The target is an aspartate/glutamate racemase family protein from Chelonobacter oris (possibly one domain of it): MKTIGVIGGMSPESTALYYSKINRGVNLYLGKNHSADLLLHSVDFETIVELQKNGEWVQAGQLLAQSAVMLEKMGADGLLLAA
The starting binder is an antibody Fv, heavy-chain variable domain first, then light: VH: QVQLVQSGAEVKKPGSSVKVSCKASGGSFSSYYIGWVRQAPGQGLEWVGSVNLFRGTANYARKFQGRVTITADKSSNIAYMELTSLRFEDTAVYYCARLRVIKDIATEQSINLRIYVWGQGTTVTVSS VL: QSALTQPPSASGSPGQSVTISCTGTYNDVGLFNLVSWYQQHAGKVPKLMIFEVSNRASGVPDRFSGSKSGNTASLTVSGLQAEDEADYYCSSVASSGGNRVFGGGTKLTVL

Predicted complex (target, then binder):
């Protein structure tokens, strides 16, 4: 069984759509009531917007990298960016 | 448990081709990205390219474009690297490697975060 | 391709600290926190030591640490031991994010 790690919240609305699509895709593949074994780190969107607006691309990259490490430590095997 | 097992040593003549295999085990099938790295005798590490085992999409370093083909057999979890028009300077140990990658869902572009598992290496000797 | 510059050698006595530099560009080292470090003993396969600049891989002793300032990443080995004698390679993402680049390697000698 595979745990999927998702970095999202950029935006929350788009992430909700990807959450549904990931679960639908898993269910279509496995049938019955199967859904994704999924870990989501939904970052605070305003934090990303402010960093991008101020041209602080290094700091934005650092936040995403921190999310990746956290998800891996929690057992995520695959990493997706929902941006 | 061993996660990457490569095919055995090869001795080839200049102008010929070599195809190295890498069987991946463990982890998630859909998250498997396999990279290829070579190391000539007494030299450093050199990136060759990568493939997604599930989708079969490959990326190549510019130096190897036109001579390398990296493929995958998703039913068996085997990645292959084929190098053609072999030269003496292609003599090296060829490593496959398991990559940690973030895939952007919308663009399908990937960010190669690191190599975290290395195969045992396959020695390819190009000799007349 | 050697997009990343490392000193070809470094040395220290047991118990000392040694720092190995890895210099690239804004677009490979400076902008992203994706530098990793690999240790290779003679005749052995490489081993991941540090990833994403400063994170130790599982089983790597605390005496190995990583940092970055501007376009230069650094690996520091403190409390140097004989077993630390090896080649060390830095790596970062290439400008196209699916590929990586390596430094030329540093031979660390323990005196």
């Amino acid at each position: 069984m595979k745990t999927i790690g998702v970095i999202g919240g950029m935006s929350p609305e788009s992430t909700a759509l990807y959450y549904s699509k990931i679960n639908r895709g898993v269910n279509l593949y496995l049938g019955k009531n199967h859904s994704a074994d999924l870990l989501l780190h939904s970052v605070d969107f305003e934090t990303i917007v402010e960093l991008q607006k101020n041209g602080e691309w290094v700091q934005a990259g650092q936040l995403l990298a921190q999310s990746a490490v956290m998800l891996e430590k929690m057992g995520a095997d695959g990493l997706l960016l929902a941006a | 448990q061993v996660q990457l097992v490569q095919s055995g040593a090869e001795v080839k003549k200049p102008g010929s081709s070599v195809k190295v295999s890498c069987k991946a085990s463990g982890g998630s099938f859909s998250s498997y990205y396999i990279g290829w790295v070579r190391q000539a005798p007494g030299q450093g590490l050199e990136w060759v390219g990568s493939v997604n085992l599930f989708r079969g999409t490959a990326n190549y370093a510019r130096k190897f474009q036109g001579r390398v083909t990296i493929t995958a057999d998703k039913s068996s979890n085997i990645a292959y690297m084929e190098l053609t028009s072999l030269r003496f300077e292609d003599t090296a140990v060829y490593y496959c490697a398991r990559l940690r990658v973030i895939k952007d869902i919308a663009t399908e572009q990937s960010i190669n975060l690191r190599i975290y598992v290395w195969g045992q290496g396959t020695t390819v000797t190009v000799s007349s | 391709q050697s997009a990343l510059t490392q000193p070809p050698s470094a040395s220290g006595s047991p118990g000392q600290s040694v720092t190995i530099s890895c210099t690239g560009t804004y677009n490979d080292v400076g902008l992203f926190n994706l530098v990793s470090w690999y240790q290779q003993h003679a005749g052995k396969v490489p081993k991941l030591m540090i990833f994403e600049v400063s994170n130790r891989a599982s089983g790597v002793p605390d005496r190995f640490s990583g940092s970055k300032s501007g376009n230069t990443a650094s690996l520091t080995v403190s409390g140097l031991q004989a077993e630390d004698e090896a080649d060390y390679y830095c790596s970062s993402v290439a400008s196209s994010g699916g590929n990586r680049v390596f430094g030329g390697g540093t031979k660390l000698t323990v005196l």

Residue numbers simply count along each chain as shown. Enzymes of this family interconvert the mirror-image forms of acidic amino acids.

The site on the target combines a greasy strand with charged surroundings. The strand runs from Gly78 to Ala82 and is rich in leucine, with Tyr18 and Ile22 nearby. Asp77 and Lys2 lie at one side, and a helix contributes Gln62, Ala65, Val69 and Glu72. In the starting model, the heavy-chain CDR-H3 loop lies along the strand, with backbone hydrogen bonds from Lys103 and Ile105. Heavy-chain arginines 98, 100 and 114 face Asp77 and Glu72, while light-chain CDR-L1 covers part of the helix. Everything here, structures and outcomes alike, is computed; no experiment has checked any of it.

What happens when the centre of CDR-H3 is rebuilt? The first mutant combines heavy-chain lysine 103 to tyrosine, heavy-chain isoleucine 105 to leucine, and light-chain alanine 57 to proline in CDR-L2. Lys103 pairs through its backbone with Leu79 and Leu81 and rests on Leu80. Ile105 pairs with Leu81 and touches Tyr18, Leu80, Leu81 and Ala82. Ala57 has no steady contact with the target. The modelled interface improves, and this mutant becomes the baseline. Both backbone pairings survive, and Leu105 still covers Tyr18, Leu80 and Ala82. Tyrosine may suit the greasy strand better than a charged lysine, but the three substitutions can't be separated.

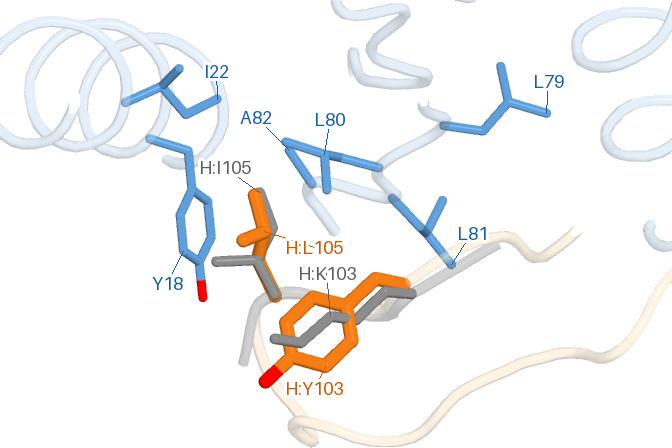
Heavy-chain lysine 103 to tyrosine and isoleucine 105 to leucine, old side chains in gray and new ones in orange, with target residues Tyr18, Ile22, Leu79, Leu80, Leu81 and Ala82 in blue. The close-ups each come from a single predicted structure, whose polar contacts are dashed; some don't hold up in repeat predictions, and the text doesn't count them.

Does CDR-L1 need an aromatic ring at light-chain position 32? This mutant carries phenylalanine 32 to leucine; the phenylalanine sits against the target's Gly61. The mutant ranks level with the baseline, which stays in place. Leu32 rests on the same glycine, so a ring seems to offer no particular advantage there.

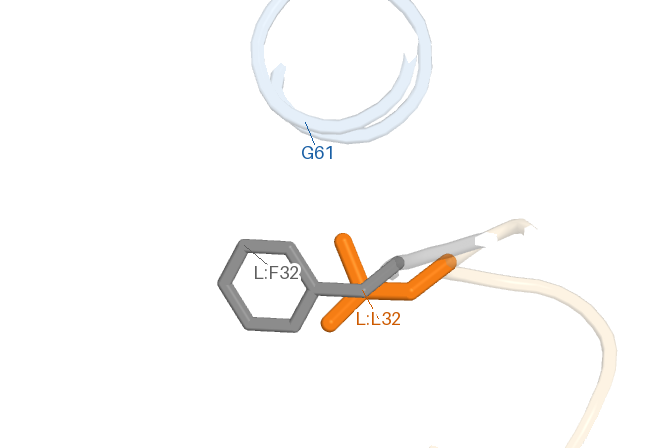
Light-chain phenylalanine 32 to leucine, beside target residue Gly61.

And one position along, at light-chain 33? Here asparagine 33 changes to leucine. The asparagine only grazes the target's Gln62 and Ala65. The mutant is predicted to bind better and becomes the new baseline. Leu33 now rests firmly on Gln62, and heavy-chain Ser28 gains contact with Asp77, although light-chain Leu31 and Phe32 let go of Trp57 and Gly61. A likely reason is size: leucine is bulkier than asparagine and can fill more of the space beside the helix.

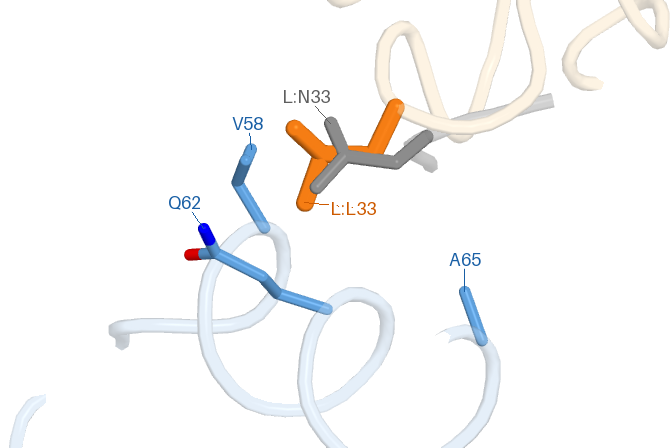
Light-chain asparagine 33 to leucine, near target residues Val58, Gln62 and Ala65.

Would a polar side chain of similar length serve at that position? The next substitution is light-chain leucine 33 to glutamine, replacing a residue that lies against Gln62. By the score there is nothing to choose between the two, and the baseline keeps its leucine. Gln33 touches both Gln62 and Ala65, while heavy-chain Ser28 loses a hydrogen bond to Asp77. Glutamine is also larger than asparagine, which suggests that reach matters here at least as much as greasiness.

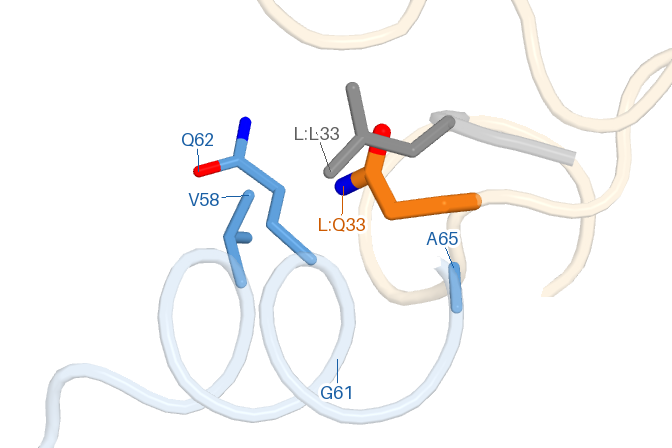
Light-chain leucine 33 to glutamine, near target residues Val58, Gly61, Gln62 and Ala65.

Can the tip of CDR-H3 turn polar? This mutant pairs heavy-chain leucine 105 to glutamine with light-chain asparagine 55 to leucine in CDR-L2. Leu105 is surrounded by Tyr18, Ile22, Leu80, Leu81 and Ala82 and pairs through its backbone with Leu81; Asn55 touches Val69. The mutant ranks far worse and is dropped. The model no longer places the binder reliably, so there are no new contacts to read. Glutamine's polar end is probably a poor match for so greasy a pocket, though the change at 55 may share the blame.

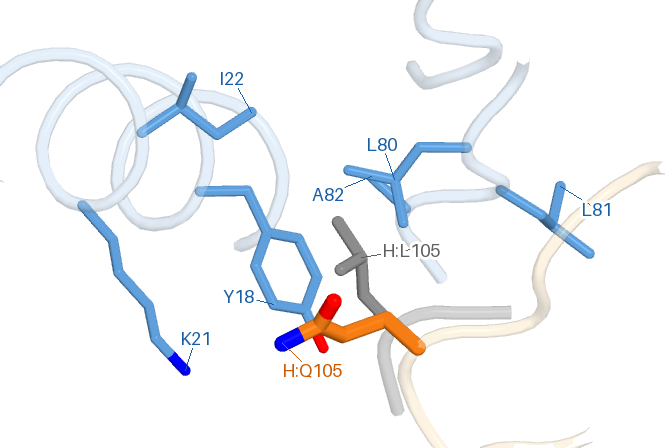
Heavy-chain leucine 105 to glutamine, with target residues Tyr18, Lys21, Ile22, Leu80, Leu81 and Ala82.

What does the hydroxyl of heavy-chain Tyr103 contribute? Tyrosine 103 changes to phenylalanine, together with heavy-chain glycine 27 to isoleucine in CDR-H1. Tyr103 pairs with Leu79 and Leu81 through its backbone and lies on Leu80, while Gly27 is only marginally in touch with Lys2. The mutant is neither superior nor inferior by the score, so the baseline stands. Phe103 keeps every one of those contacts, and Ile27 finds no steady partner. The hydroxyl appears dispensable, with the caution that two changes were made at once.

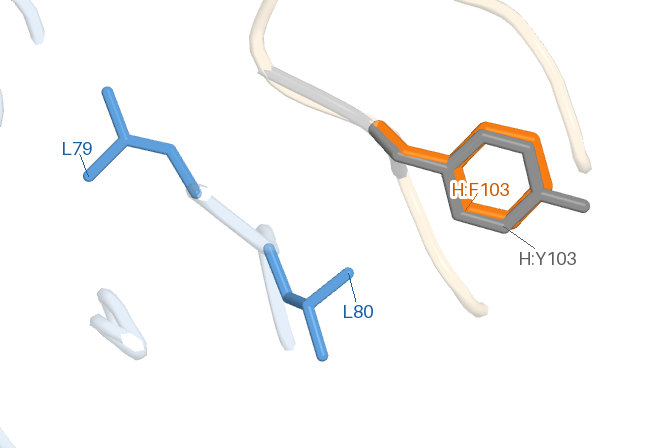
Heavy-chain tyrosine 103 to phenylalanine, with target residues Leu79 and Leu80.

What about a hydroxyl farther from the target? Heavy-chain tyrosine 33, in CDR-H1, changes to phenylalanine; the tyrosine makes no steady contact with the target. The modelled interface neither improves nor deteriorates, and the baseline is kept. Phe33 is equally out of touch, although Ser28 loses its packing against Asp77. A small change in polarity away from the contact surface would be expected to matter little.

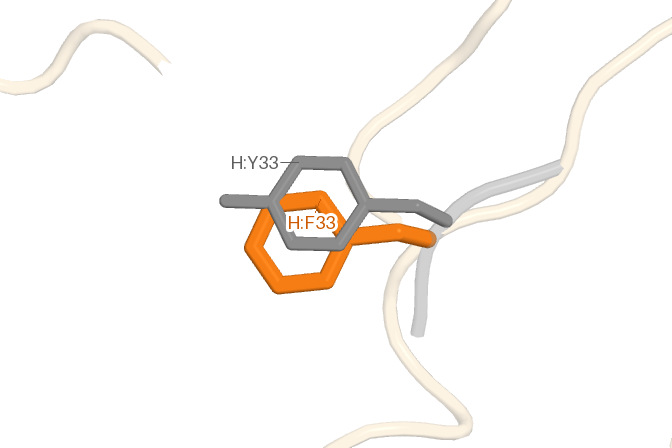
Heavy-chain tyrosine 33 to phenylalanine, with no target residue close enough to be drawn.

Does the shape of a greasy side chain matter at light-chain position 31? In this CDR-L1 mutant, leucine 31 changes to isoleucine. In the current model, the leucine has no lasting contact with the target. The two designs rank about equally, and the baseline is unchanged. Ile31 comes within fleeting reach of Trp57 and Val58. Leucine and isoleucine are the same size and equally nonpolar, so a tie is unsurprising.

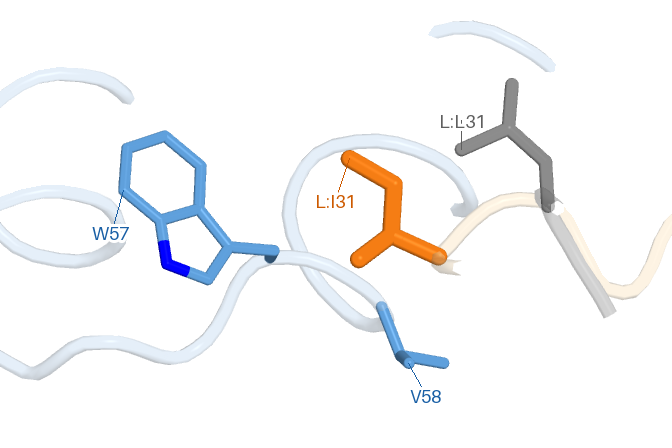
Light-chain leucine 31 to isoleucine, with the old binder laid onto the new pose, near target residues Trp57 and Val58.

Could an aromatic ring stand in for a charge at the far end of CDR-H3? The substitution is heavy-chain arginine 114 to phenylalanine. Arg114 forms a salt bridge with the target's Glu72. The mutant is predicted to bind far worse, so the arginine stays in the baseline. Phe114 makes no steady contact, and heavy-chain Arg100 also loses its hydrogen bond to the backbone of Asp77. As the only change made, this one can be read directly: phenylalanine has no charge with which to answer Glu72, and that is the likely cause.

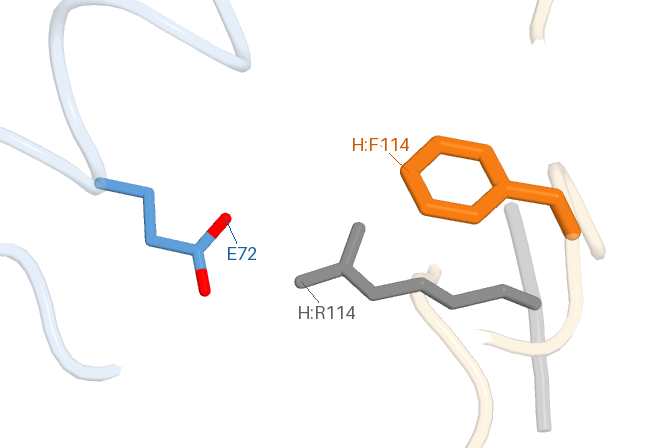
Heavy-chain arginine 114 to phenylalanine, with target residue Glu72.

Would a large ring do more than a small hydroxyl at the edge of the site? Heavy-chain serine 28, in CDR-H1, changes to phenylalanine. The serine touches Lys2 and Asp77 and hydrogen-bonds to Asp77. The mutant matches the baseline without displacing it. Phe28 still lies against both residues but gives up the hydrogen bond. Perhaps the ring's extra surface makes up for the lost polar contact.

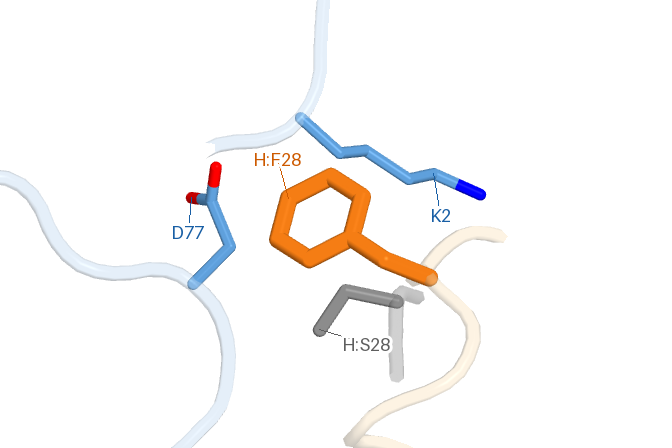
Heavy-chain serine 28 to phenylalanine, with target residues Lys2 and Asp77.

How does CDR-H3 take to a proline between its two pairing residues? This mutant has heavy-chain aspartate 104 to proline and heavy-chain glycine 27 to lysine. Asp104 rests on Leu81, and Gly27 barely reaches Lys2. The mutant is far inferior by the score, and the baseline holds. Pro104 has only a faint contact with Leu81, Lys27 has no steady one, and Ser28 loses its contacts with Asp77. Proline's rigid ring may disturb the loop, but a new positive charge near Lys2 arrived with it, and the data can't separate them.

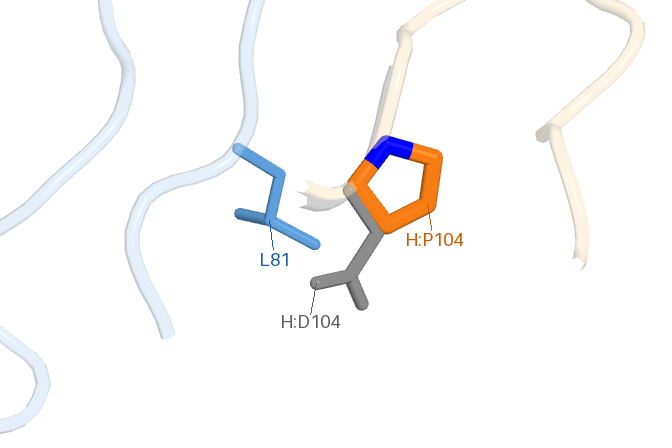
Heavy-chain aspartate 104 to proline, with target residue Leu81.

Can light-chain residues that don't touch the target still matter? Two change together: phenylalanine 32 to leucine in CDR-L1 and arginine 100 to leucine in CDR-L3. In the current model, neither has a steady contact. The mutant ranks better than the baseline and replaces it. The new leucines touch nothing on the target either. Around them, Leu33 gains Ala65 and Gln66 and heavy-chain Ser30 gains a hydrogen bond to Asp77, while heavy-chain Arg100 lets go of Glu72. These mixed shifts don't explain the gain. The change at 32 made no difference alone on an earlier baseline, which hints at position 100 without proving it.

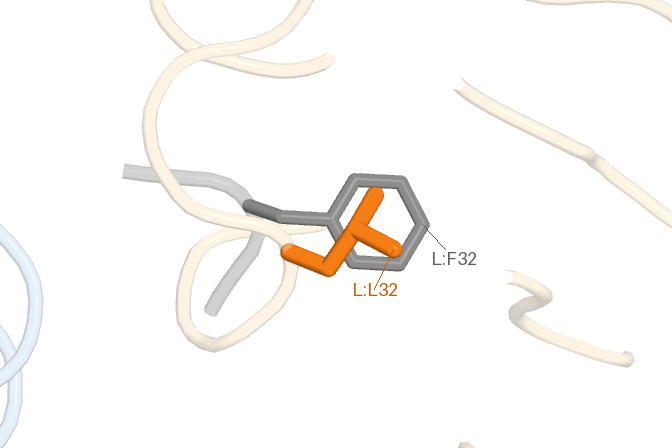
Light-chain phenylalanine 32 to leucine, with the old binder laid onto the new pose and no target residue close enough to be drawn.

How small and polar can heavy-chain position 103 become? Tyrosine 103 changes to asparagine. Tyr103 has the same backbone pairing with Leu79 and Leu81 as before, and the same contact with Leu80. The outcome is a draw, and the tyrosine remains in the baseline. Asn103 preserves all of these contacts, though Ser30 loses its hydrogen bond to Asp77. Because the backbone pairing doesn't depend on which side chain is present, this position may be forgiving.

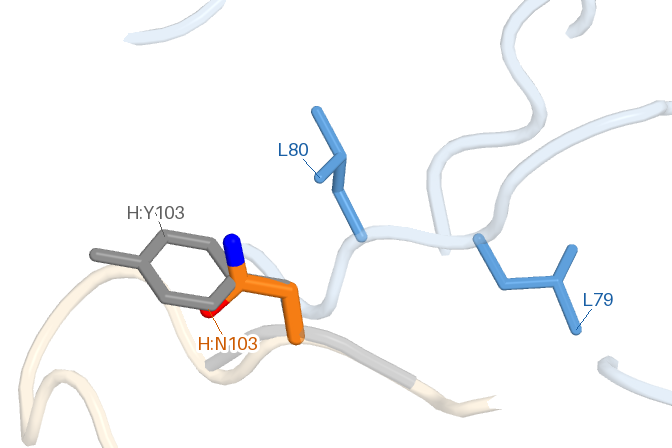
Heavy-chain tyrosine 103 to asparagine, with target residues Leu79 and Leu80.

Is there room for a ring at heavy-chain position 105? Leucine 105 changes to phenylalanine, alongside heavy-chain valine 101 to alanine and light-chain glutamate 52 to isoleucine. Leu105 touches Tyr18, Leu80, Leu81 and Ala82 and pairs with Leu81; Val101 brushes Leu79; Glu52 lies on Val69, uncomfortably close to the like-charged Glu72. The modelled interface deteriorates sharply, and the baseline survives. Phe105 keeps its backbone pairing and reaches Ile22, but its packing on Leu81 is gone. The ring may be too bulky for the pocket, though any of the three changes could be responsible.

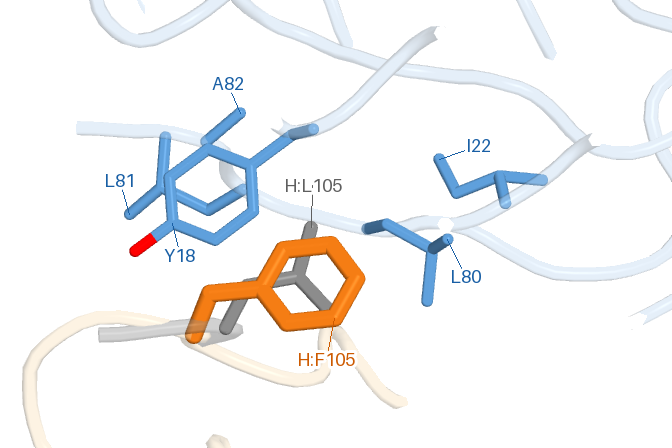
Heavy-chain leucine 105 to phenylalanine, with target residues Tyr18, Ile22, Leu80, Leu81 and Ala82.

Does heavy-chain serine 28 to phenylalanine behave differently on the updated baseline? Here Ser28 hydrogen-bonds to Asp77. Once more the mutant ranks about the same, and the serine is retained. Phe28 settles on Lys2 instead, and neighbouring Ser30 loses its own hydrogen bond to Asp77. As before, the added bulk may offset the lost polar contacts.

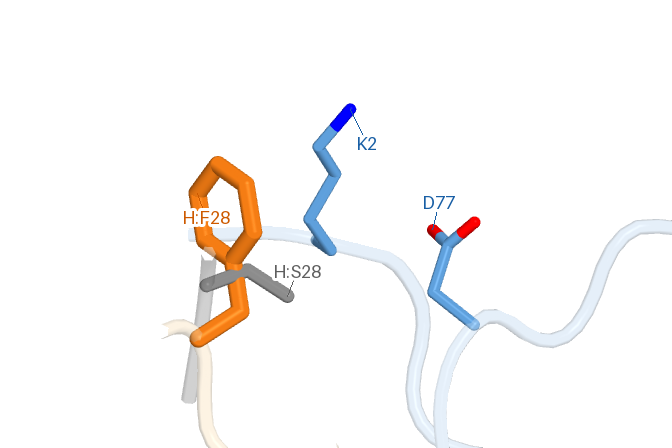
Heavy-chain serine 28 to phenylalanine on the updated baseline, with target residues Lys2 and Asp77.

What if the ring at 105 comes with different partners? This mutant joins heavy-chain leucine 105 to phenylalanine with heavy-chain arginine 114 to serine and light-chain glycine 30 to proline. Leu105 fills its usual greasy pocket, Arg114 holds its salt bridge with Glu72, and Gly30 skims Val58. The result is far worse than the baseline, which remains. The model gives no dependable placement, so no new contacts can be described. Serine can't replace arginine's charge, a plausible contributor, but the three effects remain tangled.

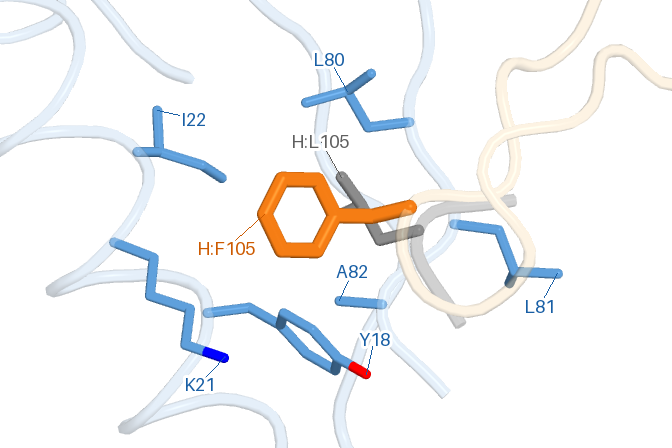
Heavy-chain leucine 105 to phenylalanine, with target residues Tyr18, Lys21, Ile22, Leu80, Leu81 and Ala82.

What does light-chain Leu33 contribute now? Leucine 33 changes back to asparagine, on its own. The leucine packs against Ala65 and Gln66. The mutant is predicted to bind far worse, and the leucine is kept. Asn33 only skims Gln62 and Ala65, and neighbouring Leu34 loses Ala65, even as heavy-chain Arg100 regains a salt bridge with Glu72. The shorter, more polar side chain probably covers the helix less well.

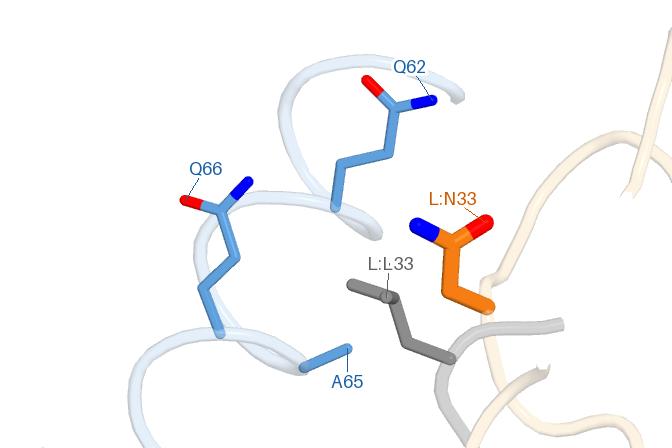
Light-chain leucine 33 to asparagine, with target residues Gln62, Ala65 and Gln66.

Can proline replace the greasy residue just before the strand pairing begins? Heavy-chain isoleucine 102 changes to proline, together with light-chain tyrosine 26 to tryptophan in CDR-L1. Ile102 lies against Leu79 and Leu81, and Tyr26 is barely in contact with Val58. The mutant ranks far below the baseline and is rejected. Its placement can't be trusted, so the new contacts are unknown. Proline is smaller and more rigid than isoleucine, a possible reason, but the tryptophan can't be ruled out.

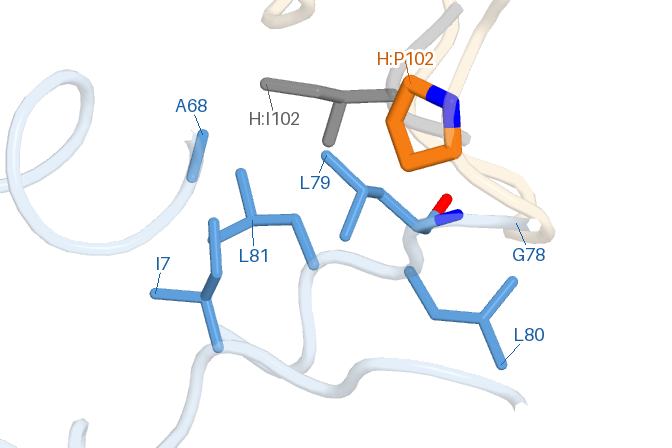
Heavy-chain isoleucine 102 to proline, with the mutant laid onto the earlier design's pose, near target residues Ile7, Ala68, Gly78, Leu79, Leu80 and Leu81.

The overall best is therefore the baseline set by the paired light-chain changes at 32 and 100. It ranks far better than the start and carries heavy-chain Tyr103 and Leu105 with light-chain Leu32, Leu33, Pro57 and Leu100: VH: QVQLVQSGAEVKKPGSSVKVSCKASGGSFSSYYIGWVRQAPGQGLEWVGSVNLFRGTANYARKFQGRVTITADKSSNIAYMELTSLRFEDTAVYYCARLRVIYDLATEQSINLRIYVWGQGTTVTVSS VL: QSALTQPPSASGSPGQSVTISCTGTYNDVGLLLLVSWYQQHAGKVPKLMIFEVSNRPSGVPDRFSGSKSGNTASLTVSGLQAEDEADYYCSSVASSGGNLVFGGGTKLTVL

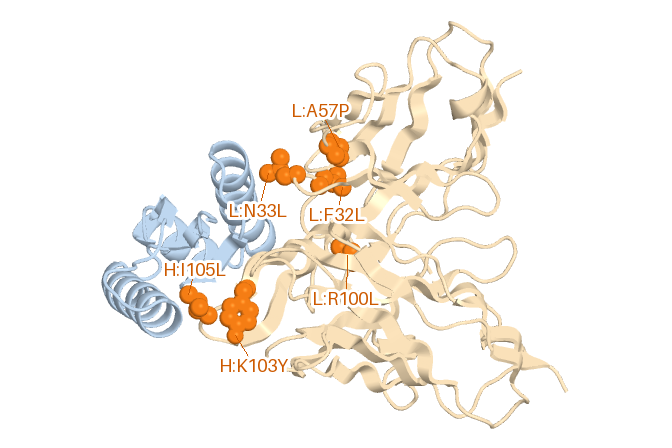
The whole final complex, with the target in pale blue, the binder in pale orange, and the side chains that differ from the start as orange spheres.

What does this target want from a binder? The predictions favor a CDR-H3 that lies along the Leu79 to Leu81 strand and pairs with it through its backbone. At heavy-chain 105 they favor a medium-sized greasy side chain, leucine in the best design. Glutamine and phenylalanine both appear only in mutants that rank far worse, always with other changes, so avoiding them is sensible but not proven. Position 103 is more forgiving: tyrosine, phenylalanine and asparagine rank alike, and all keep the backbone pairing.

Charge matters at the edge of the strand. Arginine at heavy-chain 114 answers Glu72, and losing it to phenylalanine alone is predicted to be very costly. Heavy-chain Arg100 bridges to Asp77 in the final model, but it was never varied. Serine 28 can become phenylalanine without a clear gain or loss.

On the light chain, position 33 wants a side chain long enough to cover the helix around Gln62, Ala65 and Gln66. Leucine does this and glutamine ranks level with it, whereas asparagine is worse in both comparisons. Leucine at light-chain 100 may help, for reasons the contacts don't show.

The predictions also advise caution with proline at heavy-chain 102 or 104, although each was tried only alongside another change. Light-chain Glu52 still sits near the like-charged Glu72. Its one replacement came in a poor triple mutant, so whether changing it alone would help remains open.